The target is a copper-binding protein from Erythrobacter aureus, and the sequence shown may be one domain of it. The binder is an antibody Fv with a heavy chain (HC) and a light chain (LC).

Target sequence: MTNARRFSPIFVATVTPASIATGTAKNGNDYAKMQGATVQQDGKADKTMTVMAFGDQHAEVADHLIEGQPVDLAVQYDGGSLKVIGLPRAKAA

Starting design: VH: EVQLVQSGAEVKKPGSSVKVSCKASGGDTSLKTISWVRQAPGQGLEWMGGYKRVGDTRNYAQKFQGRVTITADESTSTAYMELSSLRSEDTAVYYCARRPPLRYDEGKYNGGVLAYWGQGTLVTVSS VL: DIQMTQSPSSLSASVGDRVTITCRASQSVDSELNWYQQKPGKAPKLLIYDASNLQSGVPSRFSGSGSGTDFTLTISSLQPEDFATYYCQQSYSVIRTFGQGTKLEIK

Predicted structure:
Amino acid sequence: MTNARRFSPIFVATVTPASIATGTAKNGNDYAKMQGATVQQDGKADKTMTVMAFGDQHAEVADHLIEGQPVDLAVQYDGGSLKVIGLPRAKAA
Amino acid sequence: EVQLVQSGAEVKKPGSSVKVSCKASGGDTSLKTISWVRQAPGQGLEWMGGYKRVGDTRNYAQKFQGRVTITADESTSTAYMELSSLRSEDTAVYYCARRPPLRYDEGKYNGGVLAYWGQGTLVTVSS
Amino acid sequence: DIQMTQSPSSLSASVGDRVTITCRASQSVDSELNWYQQKPGKAPKLLIYDASNLQSGVPSRFSGSGSGTDFTLTISSLQPEDFATYYCQQSYSVIRTFGQGTKLEIK
């Protein structure tokens, strides 16, 4: 599944999940699906999109995914939805 | 930065169990995931199993299914691996290991890599 | 479980040589293939992640390539400190697996 489309820019967005569904794919990786999520990015109009977190990315961000509550996530466009890459860069102390 | 410190070496009799601890300190001590890997003397690395806090999920390699139990105590940032029904072939160094925090800001990410390793715990099984 | 097979199992080479180690997966692991170096008595050290990305602090003479089922670790100019055993590891499946290892000896 690695091709030129997997190199879409990664960016930080504020994601507010409307609903969160979880499941397990055939290869054993779990996921969280955030349908109808509000996606906010500086300088851009808000969007309503599906946001997906798979496997280790899901495990990394899971504590932050609460319906109705905004969270900053590193995301990448993937075929009409957003894929979670992880958390934003940690601030230097 | 995170350091993984494991419990000390153990000598066990066949048929008994061992429980090895792995404490995360410094850096990000949350136990979102942890893996256990062993290495018998002169042999290669064997992934035994992993734990994910989300969903309280455990996955074990087929070879160890039914004999290994991985647990975590978030309040002490300590993970445990218990191996039961020990045999002499279970003599090995046991490592805990974890991926780095998955933080991205410039097109890089680390999948399920094992970037941080404990010092290892020798378990000797002998009669 | 996904099986990982490394070739060769052992290798002797001279300082300055170009060394190539291969890893084959029993099914596609996309790019989720990592490489580790282990010296006697020490825990493994991550070298390459996601097939081709060099871990911080790892010398640039190490590189990785491949996708799907076939992967390669290359050391472009072997140094004395590269004497070690090298392992590939797939992280595509929640059941991770390592290759059997390649022992690199310096002639």

The target site combines an acidic helical stretch (Asp56, Glu60, Asp63), hydrophobic strand residues (Ile10, Ala74, Leu87) and a polar segment around Asn29. Binder residues carry HC or LC and are numbered sequentially along each chain, while unprefixed residues are the target's. All structures and outcomes here are computed predictions, plausible but untested by experiment. The baseline is the best design so far.

## Mutant 1

Q: What happens on changing HC tyrosine 104 to arginine and HC glycine 107 to glutamate? The tyrosine rests against Ile10 and Ala74 and pairs backbones with Leu87; the glycine has no regular partner.

A: The mutant scores below the baseline. It cannot be placed reliably on the target, perhaps because arginine suits the hydrophobic patch poorly, though the glutamate may contribute.

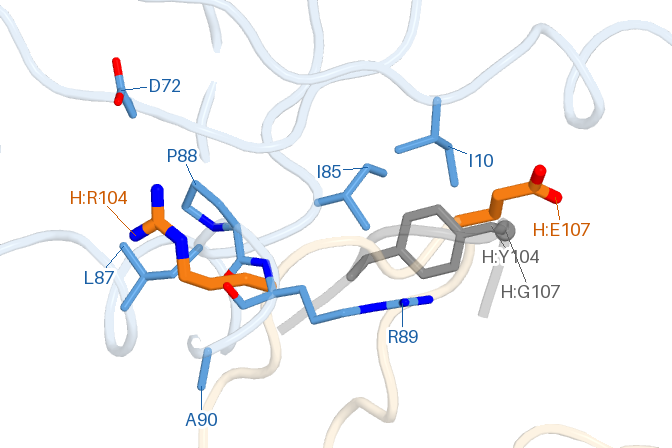
HC tyrosine 104 to arginine and glycine 107 to glutamate, overlaid on the baseline pose, with old side chains gray, new ones orange and target residues, including Ile10 and Leu87, blue. Here and below, any dashes link polar atoms that lie close in one sampled model; only those that persist from model to model count as bonds in the text.

## Mutant 2

Q: HC Arg99 forms salt bridges with Asp56 and Glu60. What does changing HC arginine 99 to histidine do?

A: It is predicted to diminish binding, and the pose becomes uncertain. Histidine, shorter and mostly uncharged, probably cannot bridge both acids.

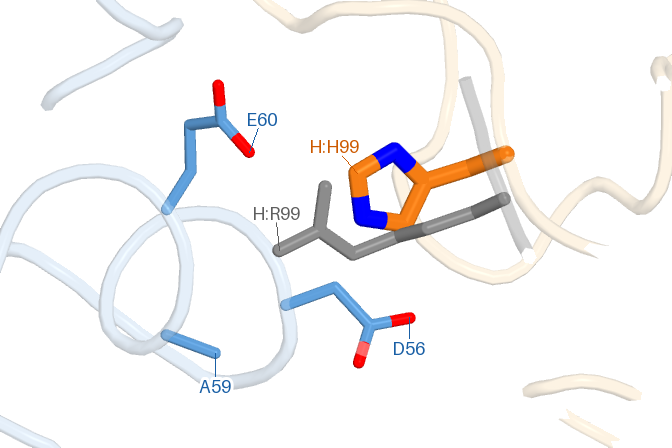
HC arginine 99 to histidine, with Asp56, Ala59 and Glu60.

## Mutant 3

Q: What about HC threonine 57 to lysine, where the threonine makes no lasting target contact?

A: This is a large predicted gain and becomes the baseline. The lysine forms a salt bridge with Asp30 and a hydrogen bond with Thr24. Its length and positive charge likely recruit partners that threonine cannot reach.

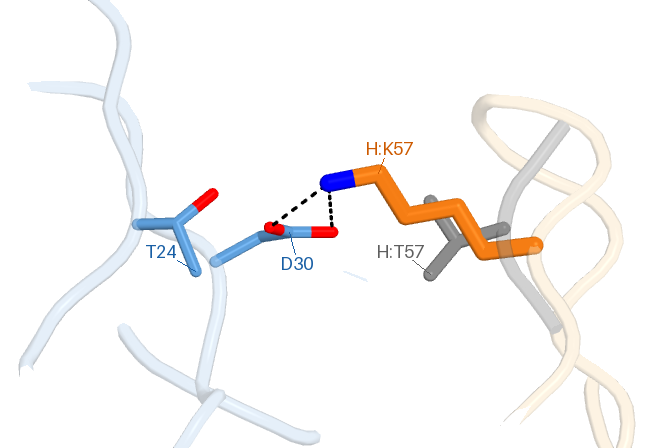
HC threonine 57 to lysine, with Thr24 and Asp30.

## Mutant 4

Q: Nearby HC Gly55 has no consistent partner. How does HC glycine 55 to arginine fare?

A: It scores far below the baseline. The arginine bonds to Asp30 and the Gly23 backbone, while HC Lys52 leaves Asp30, His58 and Ala59 for Asp56. Crowding positive charges around Asp30 may unsettle the loop in this setting.

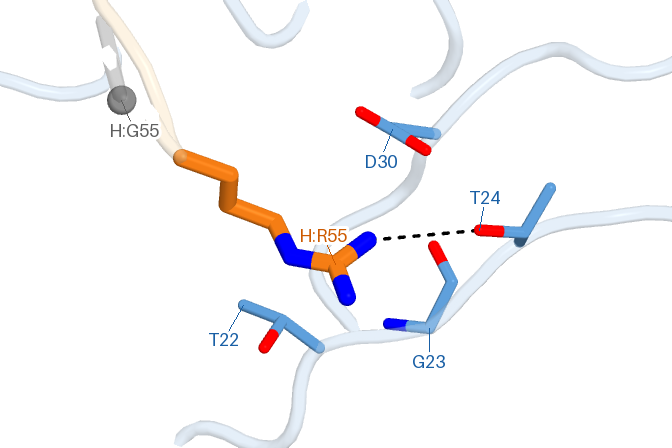
HC glycine 55 to arginine, with Gly23, Thr24 and Asp30.

## Mutant 5

Q: What follows from LC valine 94 to proline with LC arginine 96 to asparagine? The valine touches Gly28 and pairs backbones with Asn27; the arginine forms a salt bridge with Asp56.

A: The mutant underperforms in silico. Proline touches Gly28 and Asn29 without the backbone bond, and asparagine finds no partner. Either lost polar interaction could be responsible.

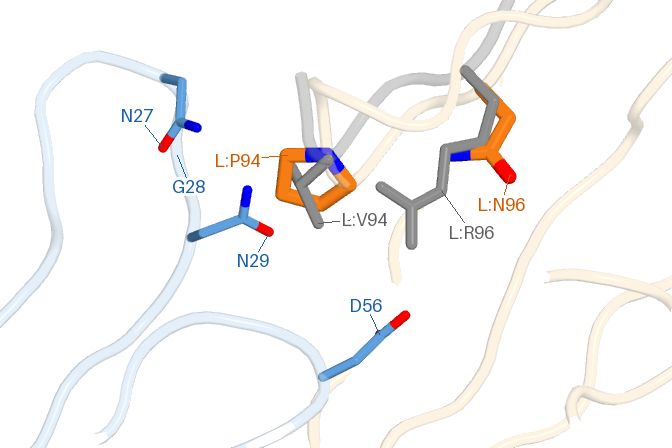
LC valine 94 to proline and arginine 96 to asparagine, with Asn27, Gly28 and Asp56.

## Mutant 6

Q: How do HC threonine 33 to serine and HC arginine 103 to glutamine fare together? The threonine grazes Asp56 and Ala59, the arginine Leu87 and Pro88.

A: The result is a much poorer predicted binder, without a dependable pose. Such faint original contacts do not explain the drop.

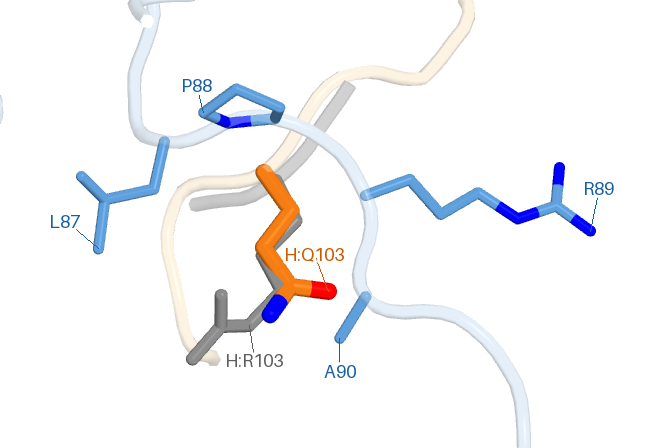
HC arginine 103 to glutamine, with Leu87, Pro88 and Arg89.

## Mutant 7

Q: What comes of changing HC arginine 103 to serine, HC tyrosine 104 to tryptophan and HC glycine 111 to proline? The tyrosine engages Ile10, Ala74 and Leu87, while the arginine brushes Leu87 and Pro88, and the glycine Asp56.

A: A large predicted loss follows, and no clear placement emerges. Tryptophan may be too bulky or proline may distort the loop, but the changes cannot be separated.

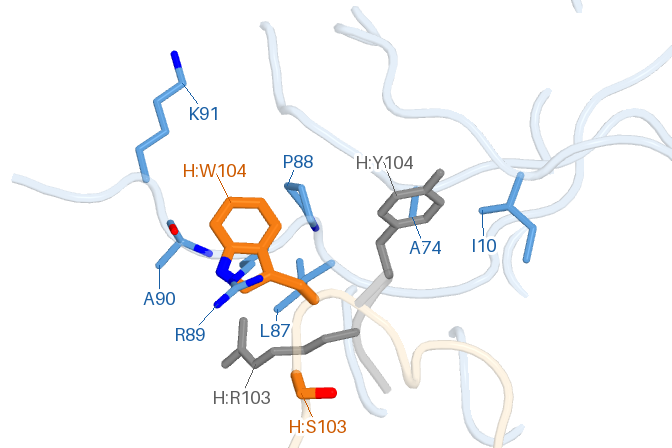
HC tyrosine 104 to tryptophan and arginine 103 to serine, overlaid on the baseline pose, with Ile10, Ala74 and Leu87.

## Mutant 8

Q: What about HC arginine 53 to tyrosine, HC leucine 102 to phenylalanine and HC tyrosine 104 to phenylalanine? The arginine pairs with Asp63, the leucine lies against Asp56, Gln57 and Glu60, and the tyrosine hydrogen-bonds to the Ile10 backbone.

A: Together they are predicted to diminish binding sharply, leaving the pose unresolved. The missing charge, the extra bulk and the lost hydroxyl are all plausible causes.

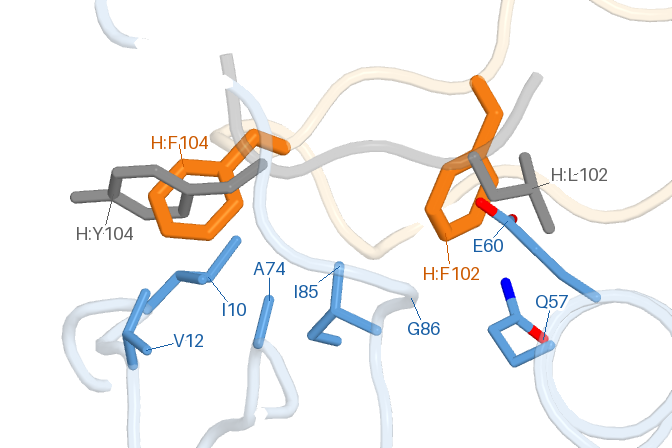
HC leucine 102 and tyrosine 104, each changed to phenylalanine, with Ile10, Gln57, Glu60 and Ala74.

## Mutant 9

Q: HC Lys32 holds Glu60 by a salt bridge and a hydrogen bond, and the LC Tyr92 backbone bonds to Asn27 and Asn29. What do HC lysine 32 to tyrosine and LC tyrosine 92 to phenylalanine do?

A: The mutant scores far below the baseline and has no trustworthy pose. Losing the charge beside Glu60 seems the likelier cause, since phenylalanine can make the same backbone bonds, but neither change is tested alone.

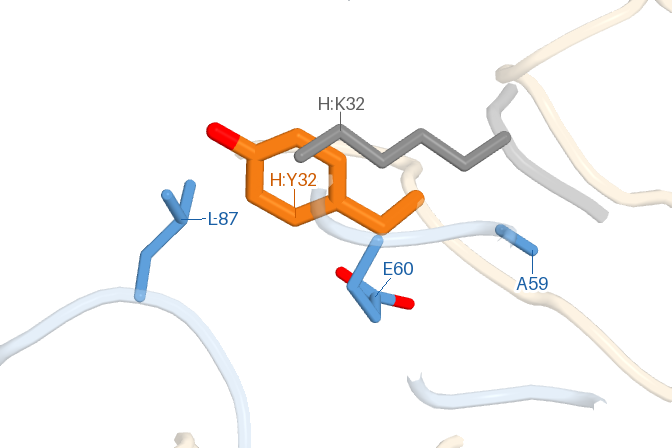
HC lysine 32 to tyrosine, with Ala59, Glu60 and Leu87.

## Mutant 10

Q: What results from HC lysine 57 to threonine, HC arginine 103 to valine and LC serine 93 to asparagine? The lysine holds Thr24 and Asp30; the arginine skims Leu87 and Pro88, and the serine Asn27 and Asn29.

A: This combination greatly underperforms in silico. Valine meets Arg89 and asparagine bonds to the Asn27 backbone, but threonine loses the lysine's partners. Undoing mutant 3 probably accounts for much of the loss.

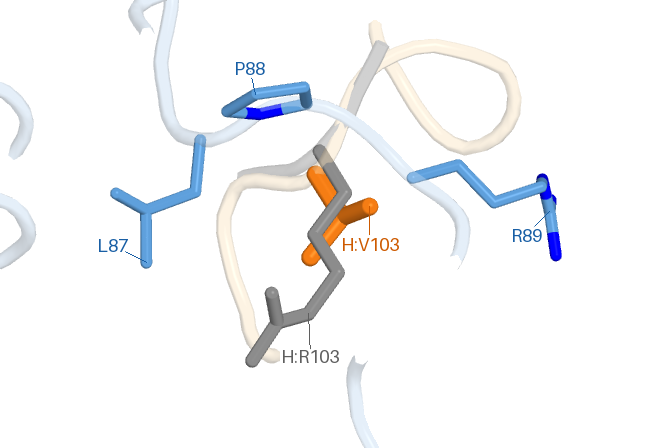
HC arginine 103 to valine, with Leu87, Pro88 and Arg89.

## Mutant 11

Q: And HC arginine 103 to leucine, HC glycine 112 to proline and LC serine 93 to alanine? The original contacts are all light: arginine with Leu87 and Pro88, glycine with Asp56, and serine with Asn27 and Asn29.

A: The mutant is a better predicted binder, and all three changes carry forward. Leucine settles against Leu87 and proline against Asp56, while alanine stays peripheral. HC Tyr104 adds contact with Val12 and a backbone bond with Arg89. Closer packing and a stiffer loop may both help, though no single change can be credited.

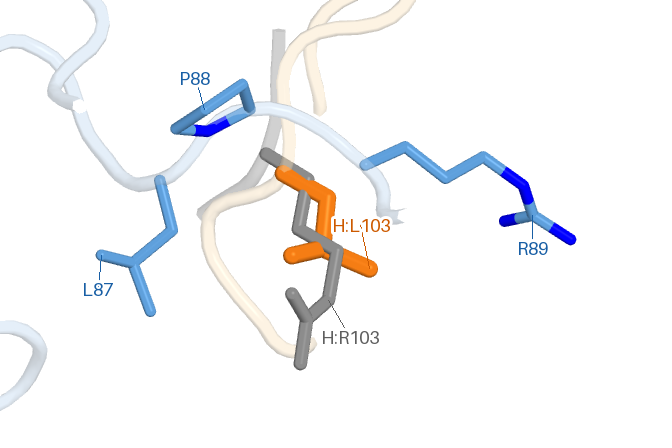
HC arginine 103 to leucine, with Leu87, Pro88 and Arg89.

## Mutant 12

Q: How does HC glycine 55 to arginine fare alongside LC tyrosine 49 to tryptophan, a framework change? Neither original residue consistently touches the target.

A: The pair scores above the baseline and replaces it. Arginine now lies against Thr22 rather than Asp30, and tryptophan has no regular target partner. HC Lys52 again loses Asp30, but nestles against Gly55 and Asp56. The contrast with mutant 4 could reflect this arrangement, the tryptophan or the changes from mutant 11.

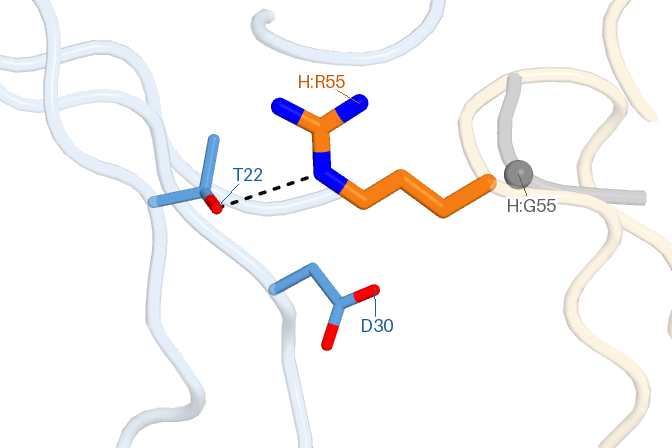
HC glycine 55 to arginine, with Thr22 and Asp30.

## Mutant 13

Q: HC Tyr104 now covers Ile10, Val12 and Ala74 and pairs backbones with Leu87 and Arg89. What does HC tyrosine 104 to serine do?

A: It brings a large predicted loss. Serine keeps none of those contacts, and HC Lys32 loses its salt bridge with Glu60. The ring likely anchors the loop on the hydrophobic patch, which serine is too small to do.

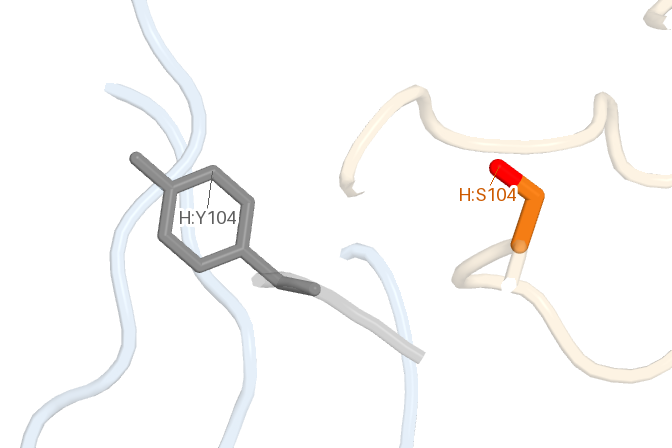
HC tyrosine 104 to serine, with the baseline binder overlaid on the new pose and no target residue near enough to draw.

## Mutant 14

Q: What happens with HC valine 54 to phenylalanine, HC leucine 103 to valine and HC tyrosine 104 to histidine? The original valine touches His58, Ala59 and Ala62, the leucine Leu87, and the tyrosine the hydrophobic patch.

A: The mutant scores far below the baseline, and its pose shifts. Phenylalanine loses Ala59, the new valine meets Arg89, and histidine gives up Val12 and the hydrogen bond to Ile10. Bulk against the helix or a smaller anchoring ring may be responsible.

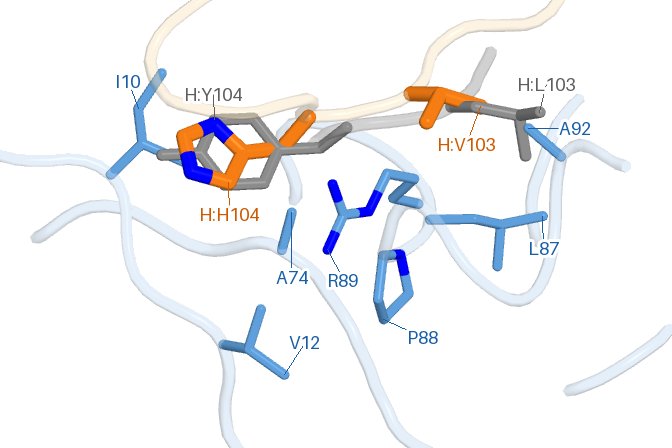
HC tyrosine 104 to histidine and leucine 103 to valine, with Ile10, Val12, Leu87 and Arg89.

## Mutant 15

Q: What does HC leucine 103 to valine do alone, given that the leucine rests on Leu87?

A: Predicted binding is essentially unchanged, so the baseline keeps leucine. Valine touches Arg89 instead, apparently an even trade. This suggests that the loss in mutant 14 involves its other changes.

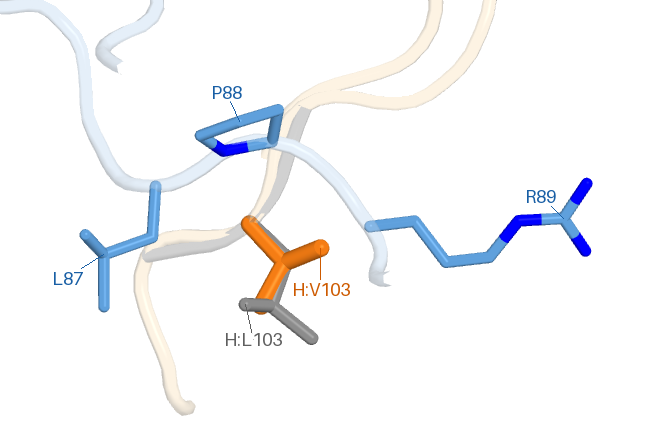
HC leucine 103 to valine, with Leu87, Pro88 and Arg89.

## What the predictions favor

The best design is mutant 12, a far better predicted binder than the start, with a confidently modelled interface. It carries HC Arg55, HC Lys57, HC Leu103, HC Pro112, LC Trp49 and LC Ala93.

Final design: VH: EVQLVQSGAEVKKPGSSVKVSCKASGGDTSLKTISWVRQAPGQGLEWMGGYKRVRDKRNYAQKFQGRVTITADESTSTAYMELSSLRSEDTAVYYCARRPPLLYDEGKYNGPVLAYWGQGTLVTVSS VL: DIQMTQSPSSLSASVGDRVTITCRASQSVDSELNWYQQKPGKAPKLLIWDASNLQSGVPSRFSGSGSGTDFTLTISSLQPEDFATYYCQQSYAVIRTFGQGTKLEIK

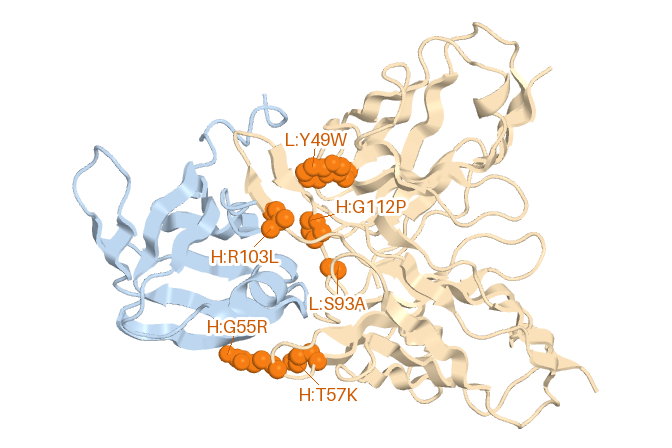
The final complex, with the target pale blue, the binder pale orange and side chains that differ from the start as orange spheres.

The predictions favor long, positive side chains facing the target's acids: HC Lys57 at Asp30, and HC Arg99 between Asp56 and Glu60. HC Lys32, HC Arg53 and LC Arg96 fit this pattern, though each is changed only in combination. Extra charge depends on context, as HC Arg55 shows.

On the hydrophobic strands they favor HC Tyr104, with its ring on Ile10, Val12 and Ala74, its hydroxyl bonded to Ile10 and its backbone paired with the target's. Leucine and valine serve about equally at HC position 103, while nonpolar HC Val54, HC Leu102 and HC Pro112 line the helical stretch.

They argue against removing the positive charges that face the acids, against shrinking HC Tyr104 and, more tentatively, against crowding the helix with aromatic rings.